# Fitting a minibinder to a charged and aromatic surface of an SH3-like domain

A surface that mixes arginines, tyrosines and exposed loop backbone poses an awkward chemical problem. Its polar groups are well solvated, so a binder must compensate for the water it displaces while also matching the shape beneath. The target here, an SH3-like domain-containing protein from Lactobacillaceae, presents such a surface to a 79-residue minibinder.

The target sequence is: MTSASTMTANASGNSYNGDTITVEEINLTKRSNGIEYTYAEVYDSTAKKTYWIDQRAILASISSQTTVNYQATINDSARSDKTYSAPALSSWSSLTGSTNSYDGDKVTVIASAVTTRGNGTSYTYLEVKYGSLTFWIDSRAVLAQITSSIIENYSAVIEEGNRTDGIYTNGPALT

The starting binder sequence is: GVYYDPALTDINRREVLQAMDEAGIDTRDFVAVKKPNGDIYVKHNGRIYFFNEQEEELVPLPAGADRDALLRRFEEVAR

The binder meets the target through its first helix, several strands and their adjoining loops. Each variant is compared with its parent, the best design at that point. All structures, and all judgements of stronger, weaker or unchanged binding, come from computation rather than measurement.

## D39P, E53D and A65R

Combining D39P, E53D and A65R gives a large predicted loss. In the parent, binder D39 and E53 form salt bridges with target R79 and R140, respectively, and binder A65 rests against target A78. The variant cannot be placed reliably on the target. Proline removes a charge and may distort the second strand, while aspartate shortens the reach of position 53, but no single mutation can be blamed.

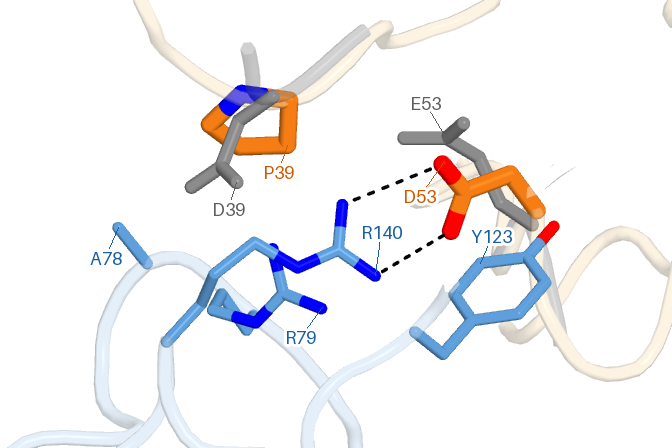
E53D and D39P near target A78, R79, Y123 and R140, with old side chains in gray, new ones in orange and target residues in blue. Only one of the repeated predictions is pictured each time, with dashes for its possible hydrogen bonds; the text counts only contacts that most of the models share.

## E57K

The E57K variant is predicted to bind more tightly and becomes the parent. Neither glutamate nor lysine at this position in the fourth strand keeps a steady hold on the target, so direct contacts do not explain the gain.

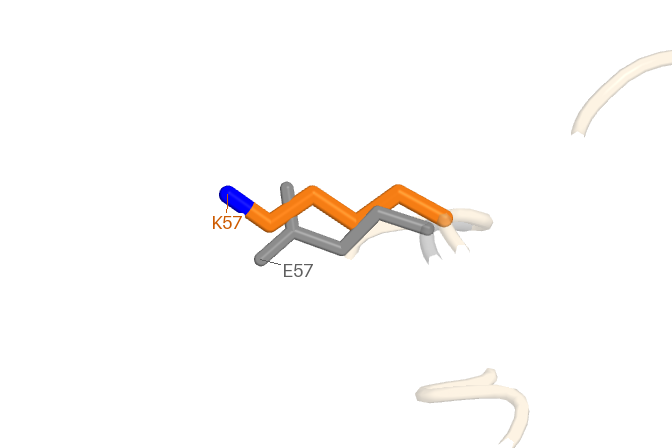
E57K, with no target residue near enough to be drawn.

## F30A, E53Q and Q54N

For F30A, E53Q and Q54N together, the predicted effect is positive, and all three are carried forward. Binder Q53 stays against target Y123 and exchanges the salt bridge to target R140 for a hydrogen bond. In the same loop, N54 keeps the backbone hydrogen bond that Q54 makes to target R117, while adding hydrogen bonds to target Y125 and D138 and lying against the Y125 ring.

The shorter amide may fit this polar niche better, although its contribution is not isolated. Binder position 30 has no lasting target contact before or after, and binder L17 and T27 lose their packing against target I35.

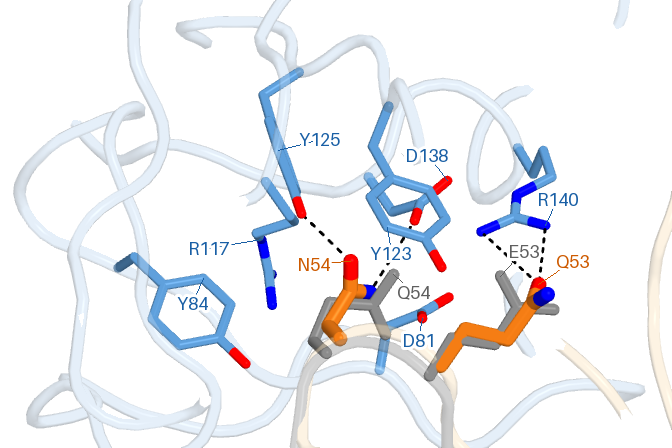
Q54N and E53Q among target residues including R117, Y123, Y125, D138 and R140.

## N54P and V59R

With N54P and V59R, the design is predicted to bind much more weakly. Binder P54 retains the backbone bond to target R117 and meets target Y123, but its ring cannot replace the hydrogen bonds to target Y125 and D138. In the fourth strand, V59 only grazes target S80, whereas R59 presses against it and brings a positive charge near target K82. Lost hydrogen bonds and repulsion could both contribute.

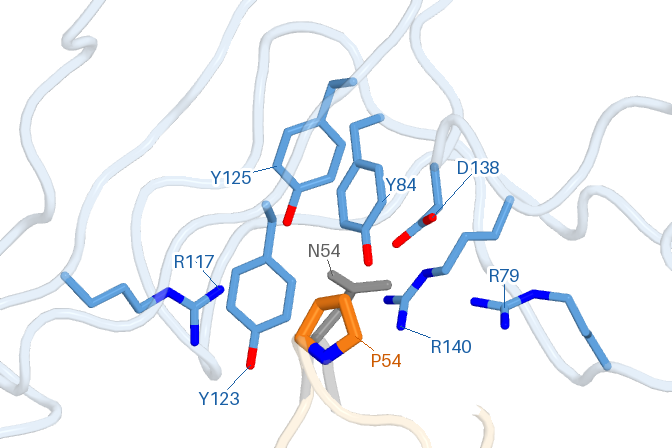
N54P with target residues including R117, Y123, Y125 and D138.

## D21L

D21L alone produces a large predicted loss. From the first helix, the parent's D21 hydrogen-bonds to target N33 and Y37 and touches target I35. Leucine could in principle suit the isoleucine, but it cannot accept hydrogen bonds, and no dependable bound arrangement emerges. This suggests that the polar contacts help to anchor the helix.

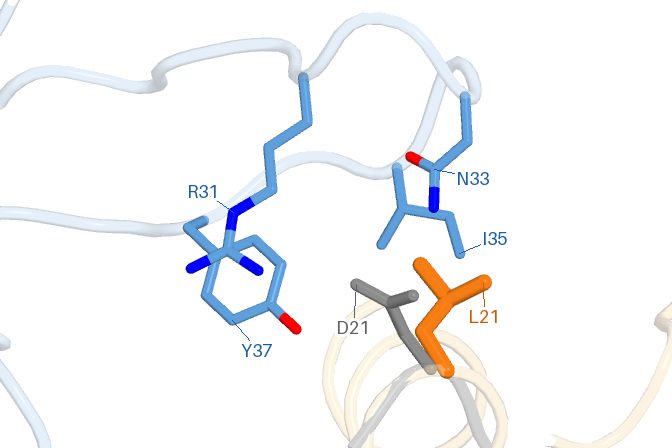
D21L, overlaid on the parent's pose, beside target R31, N33, I35 and Y37.

## D39Q, E56Q and A65W

The predicted effect of D39Q, E56Q and A65W is strongly negative. Binder Q39 still touches target R79 but lacks the parent's salt bridges to target R79 and R140. Binder Q56 remains against target R56 and S91 without the hydrogen bond to the serine, and W65 meets target A78 as alanine does. The backbone bond between binder G64 and target S77 also disappears. Neutralizing two acids beside arginines is a plausible cause, though the bulky tryptophan may share responsibility.

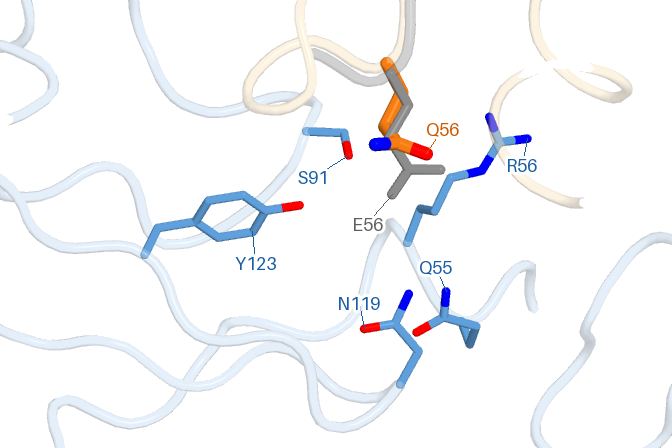
E56Q near target Q55, R56, S91, N119 and Y123.

## E15Y, Q18K and Q53L

A variant bearing E15Y, Q18K and Q53L is predicted to bind far more weakly. On the binder's helix, Y15 preserves the hydrogen bond to target N119, while K18 keeps glutamine's contacts with target Y37 and R56 but places a like charge beside the arginine. Binder L53 stays on target Y123 and loses the hydrogen bond to target R140. The result may reflect poorer partners for both arginines.

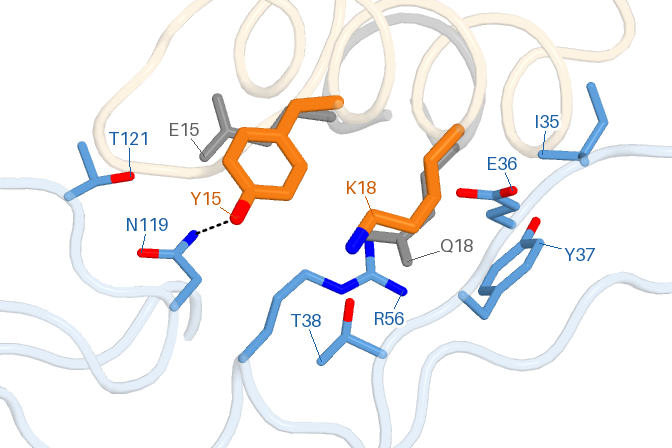
Q18K and E15Y with target residues including Y37, R56 and N119.

## L17A, Q18M and Q53R

A large predicted loss follows L17A, Q18M and Q53R. Binder A17 settles against target I35, which leucine only brushes, and M18 keeps contact with target Y37 but leaves target R56. Binder R53 gains a backbone hydrogen bond to target Y123, yet confronts target R140 with a positive charge where glutamine offers a hydrogen bond. That repulsion is a likely contributor, though inseparable here from the helix mutations.

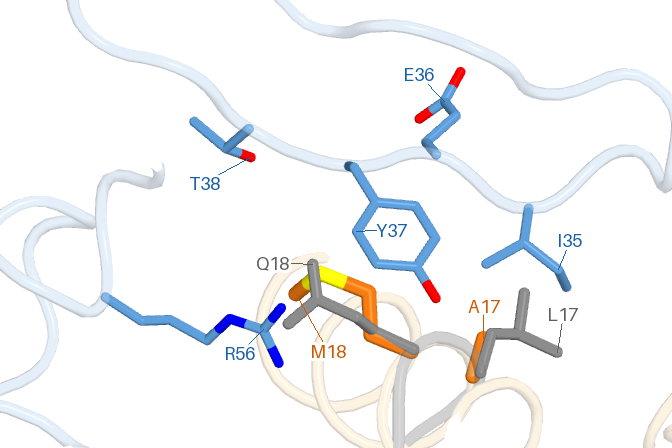
Q18M and L17A beside target I35, E36, Y37, T38 and R56.

## R14S and P62N

The pair R14S and P62N has a negative predicted effect. The parent's R14 extends from the helix to target L28, whereas the short serine scarcely reaches target E36. Binder P62 lies against target A78 and R79, but N62 finds no stable partner in this variant, and binder G64 loses its backbone bond to target S77. Either region could account for the loss.

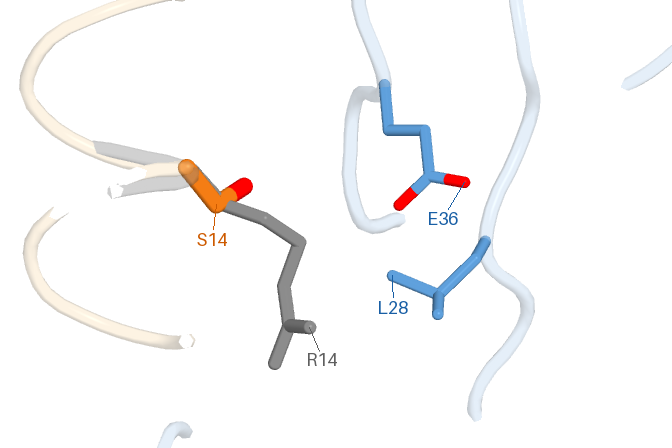
R14S near target L28 and E36.

## Y41S

Y41S leaves predicted binding essentially unchanged, and the parent is retained. This second-strand position loses its hydrogen bond to the backbone of target A78. Meanwhile, target S80 gains a hydrogen bond from binder N52 and loses contact with binder F50. The tyrosine's bond appears dispensable, or is offset by the rearrangement.

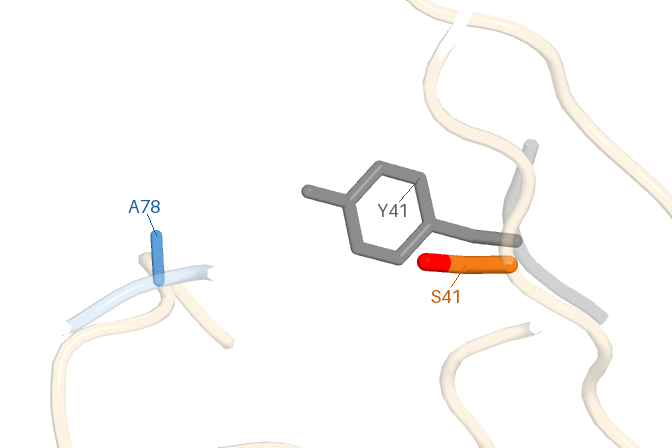
Y41S beside target A78.

## E22L and N54H

Introducing E22L and N54H is predicted to weaken binding greatly. On the helix, L22 gives up glutamate's salt bridge with target R56 and leans on target Y37. Binder H54 preserves the interactions with target R117 and Y125 but not the hydrogen bond to target D138. Each mutation removes a link to a charged group, which the added nonpolar contact apparently cannot repay.

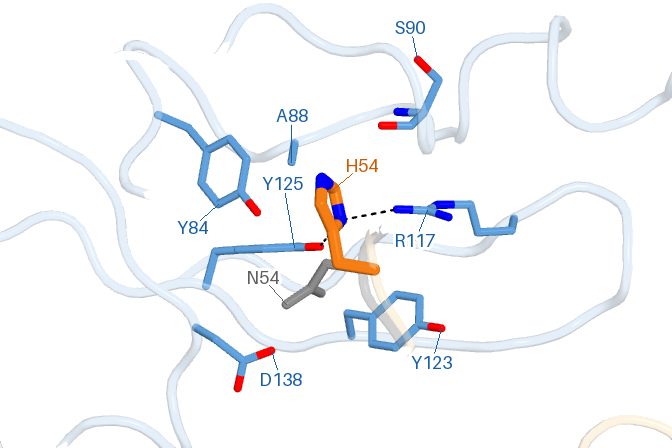
N54H among target residues including Y84, R117, Y125 and D138.

## G38R and P62N

G38R with P62N yields a predicted gain, and both mutations enter the parent. Binder G38, in the second strand, hardly meets target R140, whereas R38 reaches the backbone of target S122 with a hydrogen bond. In place of proline's packing against target A78 and R79, binder N62 hydrogen-bonds to the backbone of target D76, S77 and R79 and to target N100, while nestling against S77 and A78.

An amide both donates and accepts hydrogen bonds, which suits an exposed loop. However, the same mutation forms no such network alongside R14S, so its value seems to depend on context, and neither mutation can take sole credit.

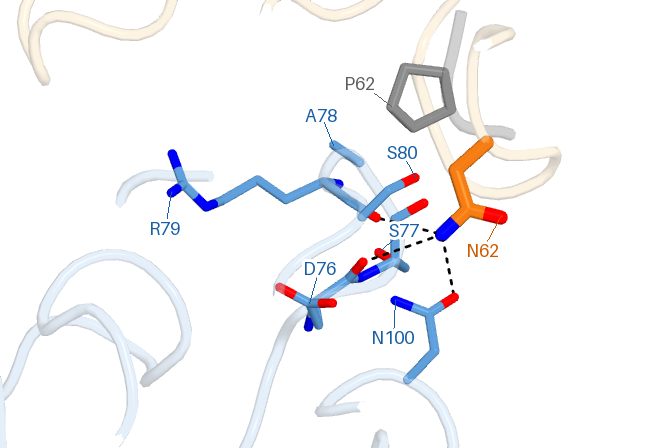
P62N with target D76, S77, A78, R79, S80 and N100.

## Q18A and D39N

The variant with Q18A and D39N is predicted to bind much more weakly. Its position on the target is uncertain, so only the parent's contacts offer clues. Alanine removes most of the side chain that lies against target Y37 and R56, and asparagine keeps the size of binder D39 without the charge that pairs with target R79 and R140. Either change may be costly.

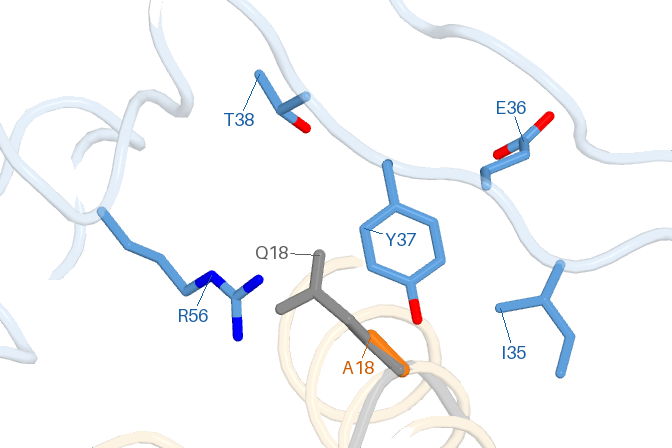
Q18A, superimposed on the parent's pose, near target I35, E36, Y37, T38 and R56.

## E56R

On its own, E56R has a strongly negative predicted effect. The parent's E56, in the fourth strand, sits against target R56 and hydrogen-bonds to target S91. The variant yields no trustworthy model of the complex, plausibly because the charge reversal would force two arginines together.

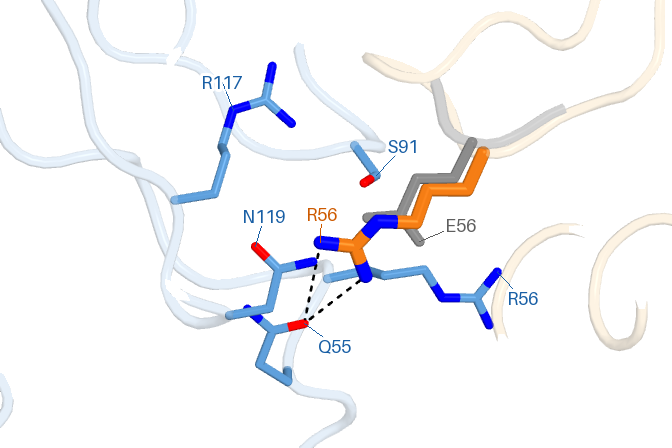
E56R near target Q55, R56, S91, R117 and N119.

## F50R and Q53E

Together, F50R and Q53E bring a large predicted loss. Binder F50, in the third strand, covers target R79 and S80; its replacement bonds to the backbone of R79 but sets a like charge beside that arginine. Binder Y41 and N52 lose their hydrogen bonds to the same target loop, and binder E55 leaves target K82. Because E53 restores the starting salt bridge with target R140, F50R is the likelier cause, although it is not tested alone.

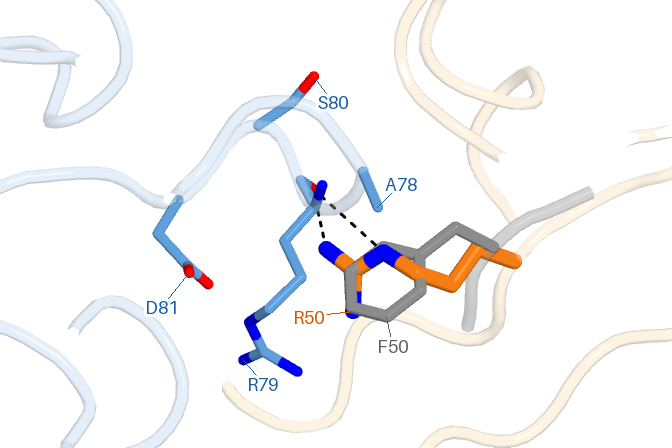
F50R beside target A78, R79, S80 and D81.

## Q53V

Much weaker binding is predicted for Q53V. Valine keeps the contact with target Y123 but cannot make glutamine's hydrogen bond to target R140. A new backbone hydrogen bond from binder R38 to target R140 and a salt bridge from binder E56 to target R117 do not compensate. Position 53 therefore seems to need a polar partner for the arginine, and valine's branching may also strain the loop.

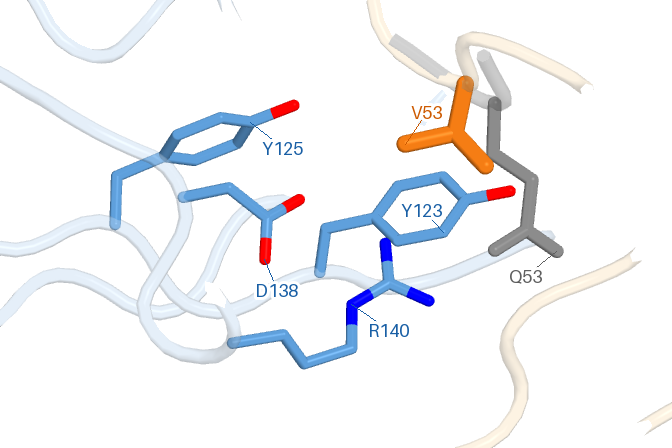
Q53V with target Y123, Y125, D138 and R140.

## E15K

The charge reversal E15K gives a large predicted loss. The parent's E15 hydrogen-bonds from the helix to target N119, while the variant has no well-defined binding mode. Lysine cannot accept a hydrogen bond as glutamate or tyrosine can, and it adds positive charge facing an arginine-rich surface. Either property could explain the result.

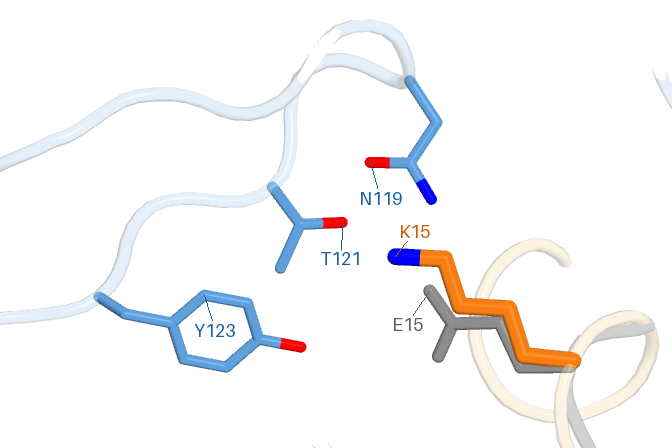
E15K, placed on the parent's pose, near target N119, T121 and Y123.

## The design with F30A, G38R, E53Q, Q54N, E57K and P62N

The best design carries these six mutations and is predicted to bind far more tightly than the starting binder, with a confidently modelled interface.

Its sequence is: GVYYDPALTDINRREVLQAMDEAGIDTRDAVAVKKPNRDIYVKHNGRIYFFNQNEEKLVPLNAGADRDALLRRFEEVAR

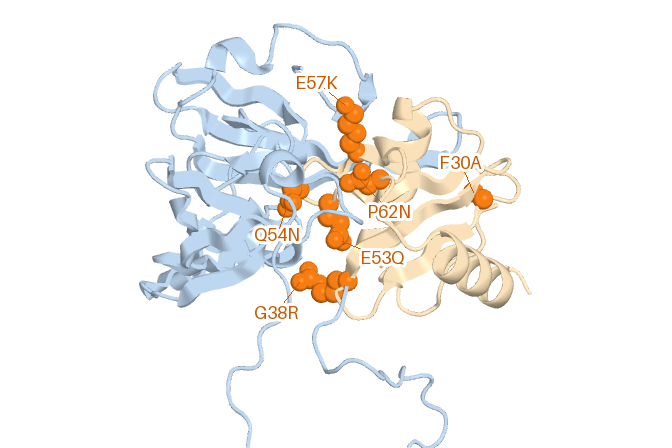
The whole final complex, with the target in pale blue, the binder in pale orange and side chains that differ from the start as orange spheres.

The predictions favor a binder that meets the target's arginines with acids or neutral hydrogen-bond acceptors. Binder D39 pairs with target R79 and R140, while binder E22, Q18 and E56 gather around target R56. On the helix, D21 supplies a short carboxylate for target N33 and Y37, and E15 a partner for target N119. Single mutations support E15, D21, Q53 and E56 most directly; the case for the others rests on combined changes.

In the binder's loops, the predictions favor amides: glutamine at 53 for target Y123 and R140, asparagine at 54 for target Y125 and D138, and, in company with R38, asparagine at 62 for the backbone of the target loop from D76 to R79. An uncharged aromatic ring at binder position 50 appears to suit target R79 and S80, whereas position 41 tolerates serine.

The changes to avoid are hydrophobic replacements for the polar anchors and positive charges at binder positions 15, 18, 50, 53, 56 and 59. Positive charge is not disfavored everywhere, since binder K57 and R38 both belong to the best design. Its predicted cost appears chiefly where it faces a basic target residue or displaces a hydrogen-bond acceptor.